Engineer: The target is molybdopterin synthase subunit MoaD, from Alphaproteobacteria.

Target sequence: MKVKFHTWLKTKTGCAEEDIDRPADVRTIADLTGFLAERHAEAAPLFAMPQALRYVIDRRYVDADHELSPSDVVEIYPPVTGG

Starting nanobody: EVQLVESGGGLVQPGGSLRLSCAASGFTDFPYGFIHWVRRAPGKGEELVARVFPFDGRTYYADSVKGRFTISADISKNTAYLQMNSLRVEDTAVYYCARRKRGAYSISYSRENFHWGQGTLVTVSS

The two are predicted to dock like this:
């Protein structure tokens, strides 16, 4: 799967996007954000609060409990009001 | 440096309960990574039992333990817990606490991708 980091979120991650070989126990967006917190120390506090972030798959907003597919491209946006 | 130390294992009868502890030290980011409980039964491979994200308590449980085991974390003590109820003979194993190494690329539960504790033995026998 692929993850894209939008606006100032990519400054915290140090990259605009990355490819991830999804672990079997990473089933939802919320699971993915826990995994991203482990990978991105500077962004970890943001990924620890998945309800504060916004997620887009196939041009549609999805919730943190959305189940992932192997080929998904997940676009992640930071909170609307700065944090 | 970083260390994980399991405790709370022992001998218990079927239907009994045990509470395992995983004390973490040396982690500056304890709330921001999953703590995993993994078990290895004699002659068998490793099985993910449960994991918890300490910051908000989100969890995962293997189907074999759902409804019987509860994982939790206490950030103030840098400690994770596994409450094991309604224990069965097939739960007999060495239980390890594990945490993914920062920056690990691979998704596998291999030892090179995780910090591991020394393990604590749980024996369920009448």
């Amino acid at each position: 799967m692929k993850v894209k980091f939008h606006t100032w979120l990519k400054t915290k991650t140090g990259c605009a996007e990355e490819d991830i070989d999804r672990p079997a126990d990473v089933r939802t967006i919320a699971d993915l954000t826990g995994f991203l917190a482990e990978r991105h120390a500077e962004a970890a506090p943001l990924f620890a609060m998945p309800q504060a972030l916004r997620y887009v798959i196939d041009r549609r907003y999805v919730d943190a409990d959305h189940e992932l597919s192997p080929s998904d491209v997940v676009e992640i946006y930071p909170p609307v009001t700065g944090g | 440096e970083v260390q994980l130390v399991e405790s709370g294992g022992g001998l218990v009868q079927p239907g009994g309960s045990l509470r395992l502890s995983c004390a973490a030290s040396g982690f500056t980011d304890f709330p921001y990574g999953f703590i995993h409980w993994v078990r290895r039964a004699p002659g068998k491979g490793e099985e993910l039992v449960a994991r918890v994200f300490p910051f908000d308590g989100r969890t995962y449980y293997a189907d074999s333990v759902k409804g019987r085991f509860t994982i939790s974390a206490d950030i103030s003590k840098n400690t994770a817990y596994l409450q094991m109820n309604s224990l069965r003979v097939e739960d007999t194993a060495v239980y390890y606490c594990a945490r993914r190494k920062r920056g690990a690329y691979s998704i596998s539960y291999s030892r090179e991708n995780f910090h591991w504790g020394q393990g604590t033995l749980v024996t369920v026998s009448s």

Analyst: All structures and binding outcomes here are computed predictions, with no assay behind them.

Engineer: Numbering each chain sequentially, how does Ile107→Tyr in the binder's CDR3 fare?

Analyst: It scores below the starting design, which remains our template, the best design so far. Ile107 rests against the target's Asp21, Arg22 and Pro23, while the tyrosine variant has no reliably predicted position on the target. A polar hydroxyl may be a poor match for that packing site.

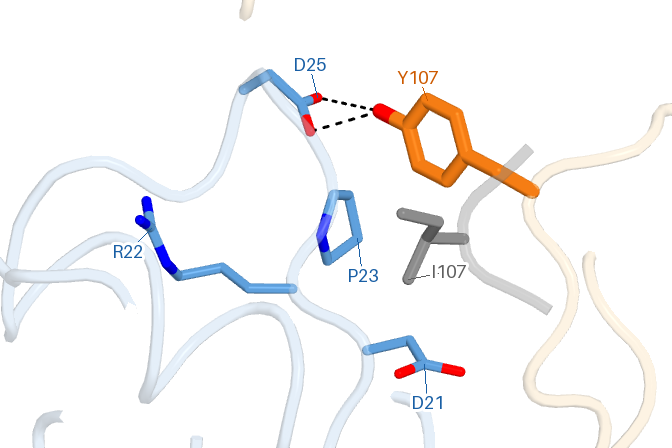
Ile107→Tyr, with the old side chain gray, the new one orange, and target residues Asp21, Arg22, Pro23 and Asp25 blue. Only one of the repeated predictions is pictured each time, with dashes for its possible hydrogen bonds; the discussion ignores those that don't recur across predictions.

Engineer: What about Asp56→Leu in CDR2?

Analyst: That scores below the template. Asp56 only grazes the target's Ala48 and Pro50, yet with leucine the binder's placement becomes uncertain. Such faint contacts do not explain the drop.

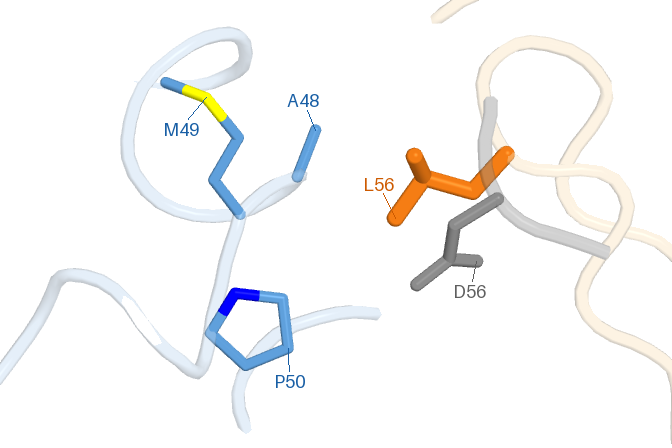
Asp56→Leu beside target residues Ala48, Met49 and Pro50.

Engineer: And Gly33→Phe in CDR1, together with Ile107→Gln?

Analyst: The pair scores below the template, with no dependable model of the complex. Gly33 just brushes the target's Glu38 and may leave little room for a ring, while glutamine makes position 107 polar. Either edit could be responsible.

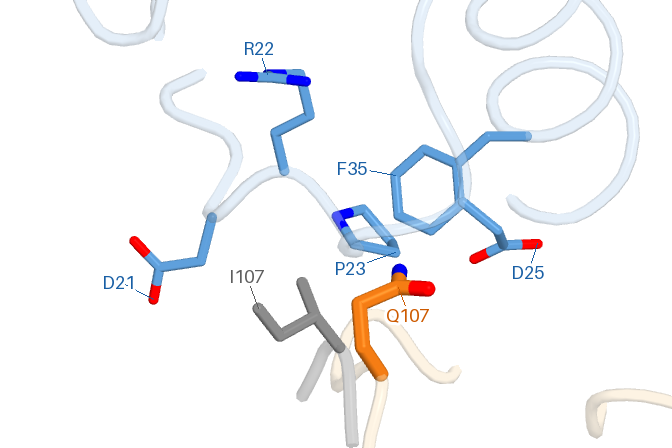
Ile107→Gln, overlaid on the template's pose, near target residues Asp21, Arg22, Pro23 and Phe35.

Engineer: How does Asp56→Tyr do with Tyr109→Thr in CDR3?

Analyst: It scores below the template, and its docking is unresolved. Tyr109 hydrogen-bonds to the target's Asp25, which the shorter threonine may not reach. Position 56 also gains a large ring near the target's Ala48 and Pro50, so the cause is not isolated.

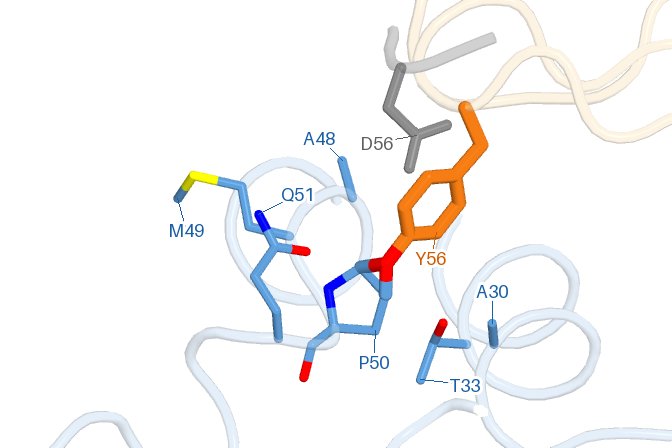
Asp56→Tyr with target residues Ala48, Met49, Pro50 and Gln51.

Engineer: Suppose the edits are Phe55→Trp in CDR2 and Ile107→Trp.

Analyst: That variant scores about level with the template and is not kept. Phe55 lies against the target's Ala48 and Met49, whereas Trp55 retains only Ala48. Trp107 keeps the target's Pro23 but exchanges Asp21 and Arg22 for the hydrophobic Ile20 and Phe35.

Elsewhere, binder Arg51 gains target Phe35, binder Tyr60 gains target Arg27, and binder Arg58 bonds to the target's Phe47 backbone, while binder Tyr32 loses target Pro45. The changes may offset one another, and position 107 evidently has room for a large side chain.

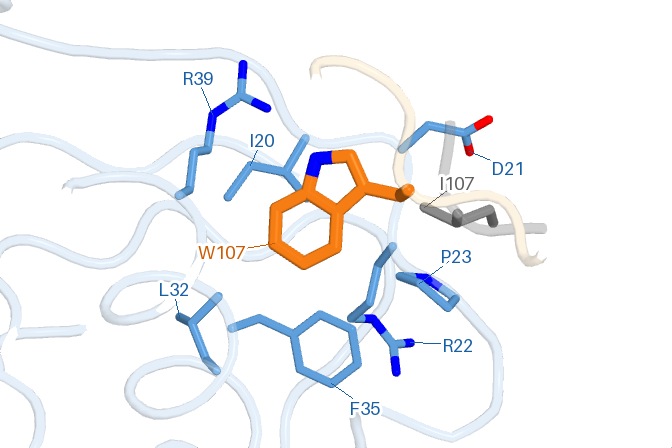
Ile107→Trp among target residues Ile20, Pro23 and Phe35.

Engineer: What happens with Phe34→Ile in CDR1 and Arg51→Thr in CDR2?

Analyst: Together they score below the template. Phe34 sits on Gly34 in a target helix, and its backbone hydrogen-bonds to the target's Glu38. Arg51 forms salt bridges with the target's Asp25 and Asp31 and bonds to the Asp25 backbone. The variant cannot be placed reliably. Removing a positive charge from that acidic patch is a plausible cause, though losing the ring could matter too.

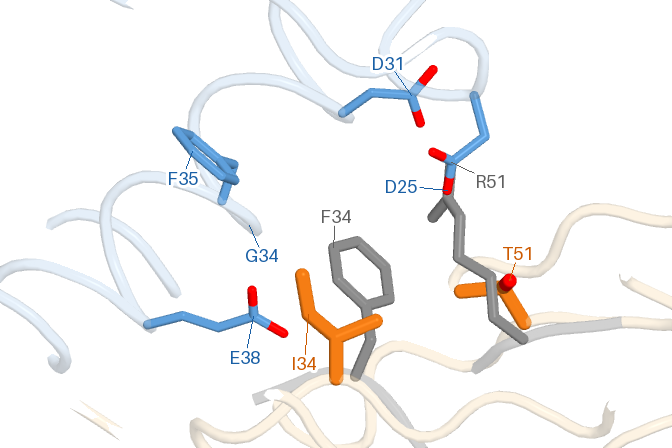
Phe34→Ile and Arg51→Thr, overlaid on the template's pose, with target residues Asp25, Asp31, Gly34 and Glu38.

Engineer: And Phe53→Gln in CDR2 with Arg102→Tyr in CDR3?

Analyst: This trial scores below the template and gives no trustworthy arrangement. Phe53 covers the target's Gly34, Ala37 and Ala48, small residues that let a ring lie close. Arg102 bonds to the target's Glu38 backbone and leans on Ala41. Glutamine may cover the nonpolar patch poorly, or tyrosine may miss the backbone bond.

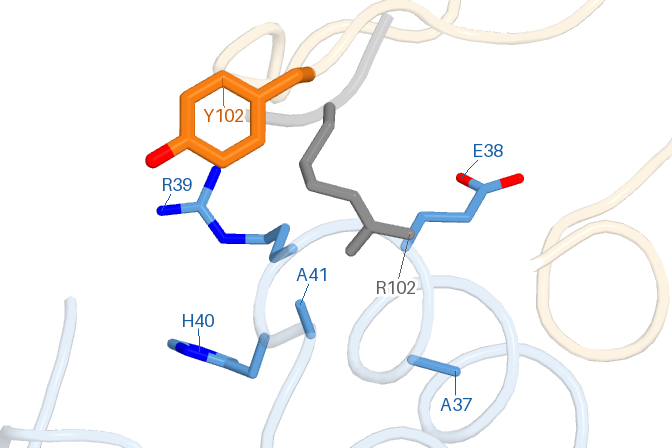
Arg102→Tyr, superposed on the template's pose, beside target residues Ala37 through Ala41.

Engineer: Within CDR3, what do Arg100→Thr and Ala104→Gln do?

Analyst: They score below the template, leaving the binding geometry in doubt. Arg100 lies against the target's Phe35 and forms a salt bridge with Glu38, which neutral threonine cannot make. Ala104 bonds to the target's Arg39 through its own backbone, so the effect of glutamine there is harder to judge.

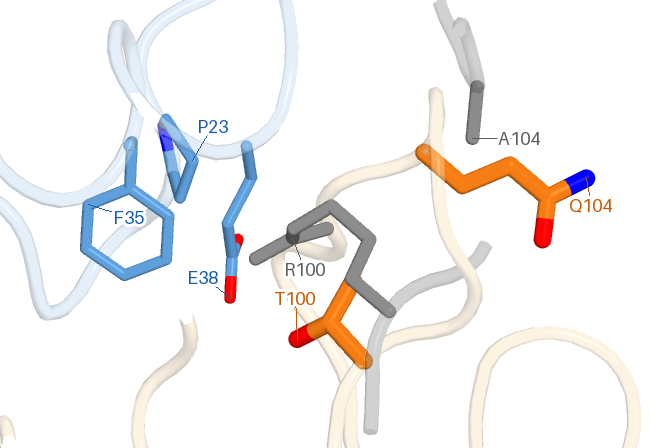
Arg100→Thr and Ala104→Gln with target residues Pro23, Phe35 and Glu38.

Engineer: How about Phe55→Ile with Arg102→Lys?

Analyst: It scores below the template, and no clear docking emerges. The edits preserve hydrophobicity and charge, so shape may matter. Branched isoleucine may fit the target's Ala48 and Met49 less well than a flat ring, and lysine may not reproduce arginine's bond to the target's Glu38 backbone.

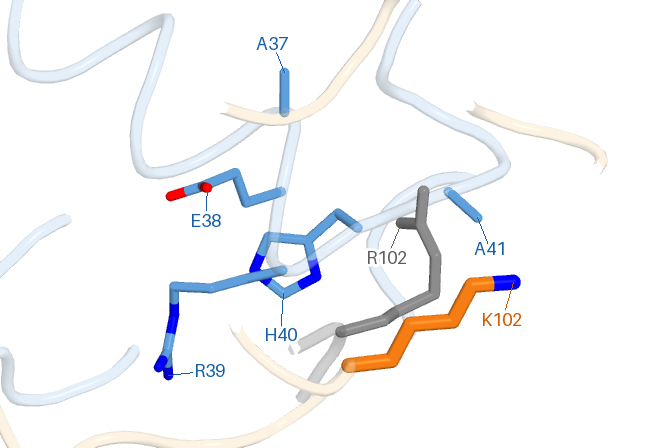
Arg102→Lys near target residues Ala37, Glu38 and Ala41.

Engineer: What comes of Arg58→Gln in CDR2 plus Arg100→Tyr?

Analyst: The combination scores below the template. Arg58 hydrogen-bonds to the target's Thr33 and the backbones of Ala30 and Ala48, and touches Pro50. The variant's contacts are too uncertain to read, but tyrosine at 100 cannot keep the salt bridge to target Glu38, so the drop need not come from position 58.

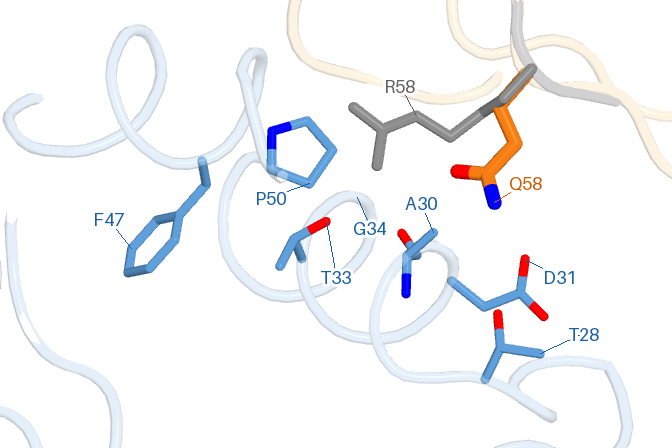
Arg58→Gln, overlaid on the template's pose, with target residues Ala30, Asp31, Thr33 and Pro50.

Engineer: And Arg51→His with Phe53→Ser?

Analyst: Those score below the template, without a settled position on the target. Histidine is shorter than arginine and mostly neutral, so it probably cannot bridge the target's Asp25 and Asp31. Serine would cover little of the target's Gly34, Ala37 and Ala48. Both losses may contribute.

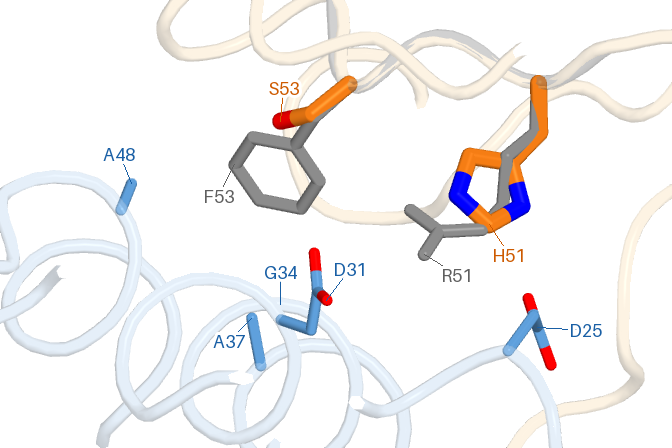
Arg51→His and Phe53→Ser, superposed on the template's pose, with target residues Asp25, Asp31, Gly34, Ala37 and Ala48.

Engineer: What if Arg58→Gln is paired with Ile107→His?

Analyst: This pairing scores below the template, and the modelled complex is unreliable. Glutamine may miss arginine's bonds around the target's Ala30 and Thr33, while histidine brings a polar ring toward the target's Pro23. Gln58 never appears alone, so its own effect is unknown.

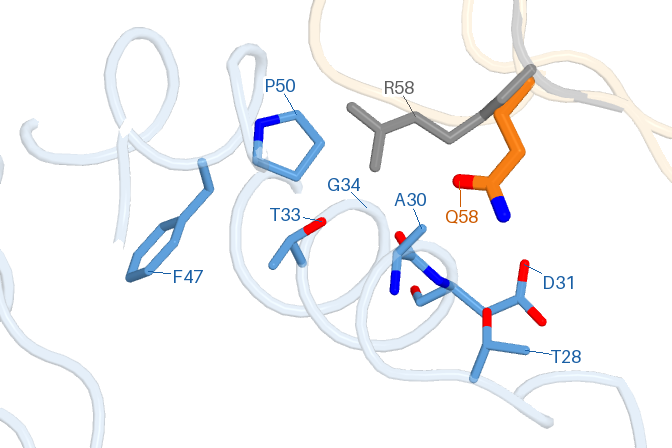
Arg58→Gln, laid onto the template's pose, near target residues Ala30, Thr33, Phe47 and Pro50.

Engineer: How do Phe53→Trp and, in CDR3, Gly103→Glu fare?

Analyst: They score below the template, with no convincing placement. Tryptophan may crowd the spot Phe53 occupies against the target's Gly34, Ala37 and Ala48. Gly103 skims the target's Glu38, so glutamate could introduce repulsion or restrict the loop.

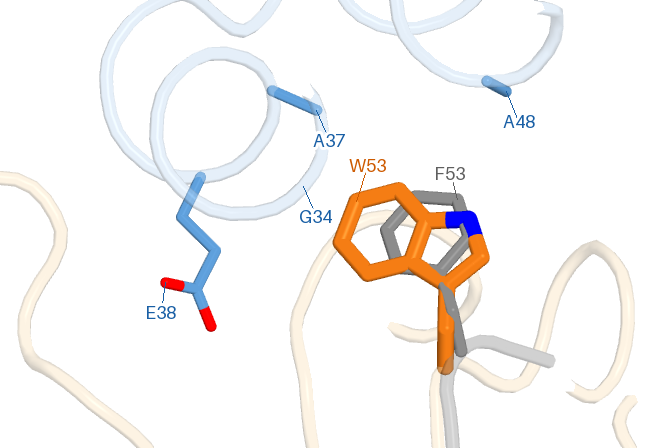
Phe53→Trp with target residues Gly34, Ala37, Glu38 and Ala48.

Engineer: What about Phe34→Tyr with Tyr105→Lys in CDR3?

Analyst: That scores far above the template and replaces it, carrying both edits forward. Tyr34 keeps the packing on the target's Gly34 and the backbone bond to Glu38. It adds packing against Glu38 and a hydrogen bond to the target's Asp31 backbone. Tyr105 only brushes the target's Arg39, and Lys105 has no lasting contact.

A ring that preserves the fit while adding a hydroxyl is the likelier explanation, but neither edit is tried alone.

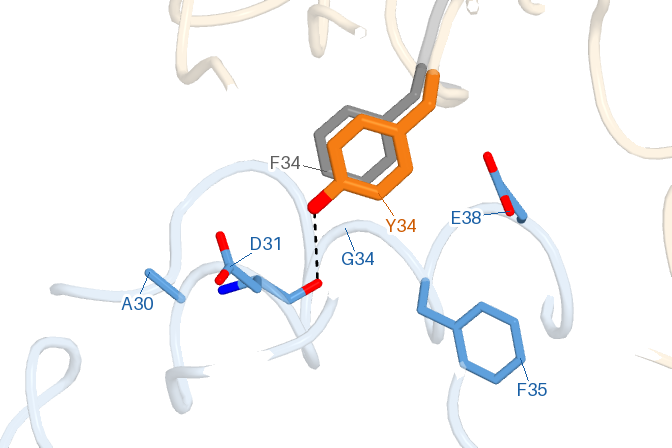
Phe34→Tyr beside target residues Asp31, Gly34 and Glu38.

Engineer: On that template, what do Asp56→Asn and Ile107→Met do?

Analyst: They score above it, and both enter the new template. Where Asp56 hardly meets the target, Asn56 hydrogen-bonds to its Ala48 backbone. An amide can donate to a carbonyl, as a charged aspartate cannot. Met107 keeps the target's Pro23 and trades Asp21 for Ile20 and Phe35, a natural setting for a flexible nonpolar chain.

Binder Arg58 loses its bonds to the target's Ala30 and Thr33, instead resting on Ala30 and forming a salt bridge with Asp65. Binder Tyr109 gains a bond to target Asp25, and binder Tyr34 loses its packing on target Glu38. The credit cannot be divided between the edits.

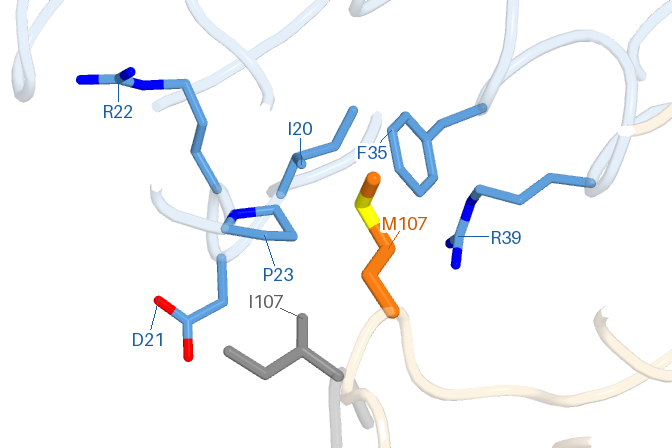
Ile107→Met among target residues Ile20, Asp21, Pro23 and Phe35.

Engineer: And Lys105→Arg with Tyr109→Ile?

Analyst: The variant scores roughly even with the template, which stays. Arg105 grazes the target's Arg39, as lysine does, and also Phe35. Ile109 gives up tyrosine's packing on the target's Pro23 and Asp25 and its bond to Asp25. Binder Arg102 gains target Ala41, while binder Arg100 loses packing on target Glu38. Tyr109's contacts seem dispensable here, unless the other changes compensate.

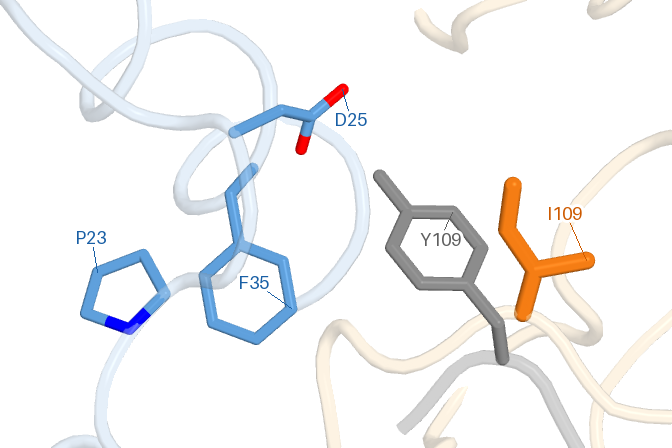
Tyr109→Ile with target residues Pro23, Asp25 and Phe35.

Engineer: How does Arg58→Asn fare?

Analyst: It scores above the template and is carried forward. Arginine's contact with the target's Ala30 and salt bridge to Asp65 give way to a hydrogen bond from Asn58 to the target's Asp31. This lone edit earns the credit, perhaps because a short amide suits the nearby acid.

The surrounding changes are mixed. Binder Tyr34 regains packing on target Glu38, and binder Tyr60 meets target Arg27. However, binder Met107 loses target Ile20, binder Tyr109 loses target Asp25, and binder Lys105 comes close to the target's similarly charged Arg39.

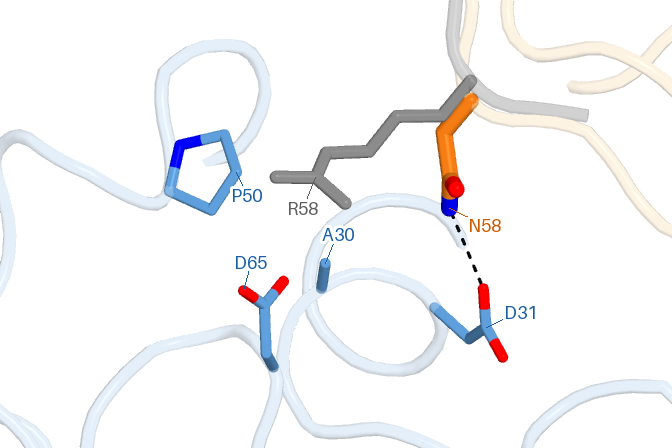
Arg58→Asn with target residues Ala30, Asp31, Pro50 and Asp65.

Engineer: What about Lys105→Asp?

Analyst: It scores about the same as the template and is not adopted. Aspartate removes the positive charge beside the target's Arg39 but makes only glancing contact with it, and binder Tyr34 loses its packing on target Glu38. Charge at 105 appears to matter little.

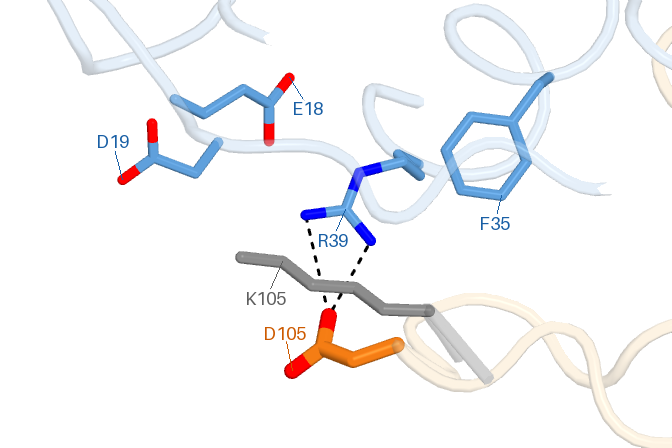
Lys105→Asp with target residues Glu18, Asp19, Phe35 and Arg39.

Engineer: Which design is best overall?

Analyst: The one carrying Phe34→Tyr, Asp56→Asn, Arg58→Asn, Tyr105→Lys and Ile107→Met. It scores far above the start, and its interface is predicted with confidence.

Its sequence: EVQLVESGGGLVQPGGSLRLSCAASGFTDFPYGYIHWVRRAPGKGEELVARVFPFNGNTYYADSVKGRFTISADISKNTAYLQMNSLRVEDTAVYYCARRKRGAKSMSYSRENFHWGQGTLVTVSS

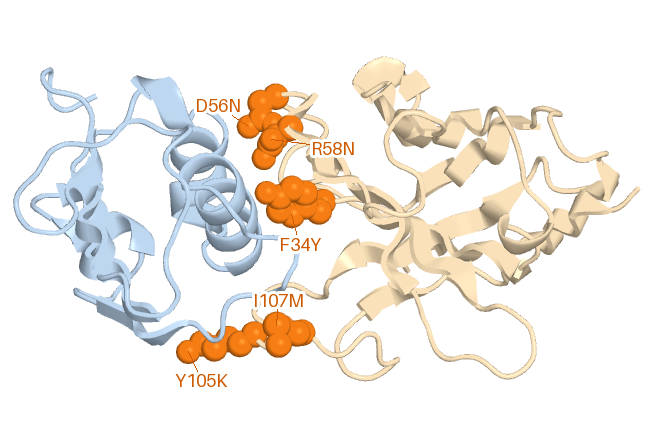
The whole final complex, with the target pale blue, the binder pale orange, and side chains that differ from the start as orange spheres.

Engineer: So what does this target want from a binder?

Analyst: The predictions favor aromatic rings over the target's small helical residues. Binder Tyr34 and Phe53 cover the area around target Gly34, with the tyrosine also bonding to the backbone, while binder Tyr32 and Phe55 flank target Ala48. They also favor keeping arginines opposite the acids: binder Arg51 for target Asp25 and Asp31, and binder Arg100 and Arg102 for target Glu38 and its backbone.

Short amides are favored at binder positions 56 and 58, and a flexible nonpolar chain such as methionine at 107, against target Pro23. Positions 105 and 109 look more tolerant in the later templates.

The predictions argue against leucine at 56 and tyrosine at 107. They also discourage glutamine or histidine at 107, enlarging the binder's Gly33 or Gly103, and replacing its Arg51, Phe53, Arg100 or Arg102, though that evidence comes only from paired edits.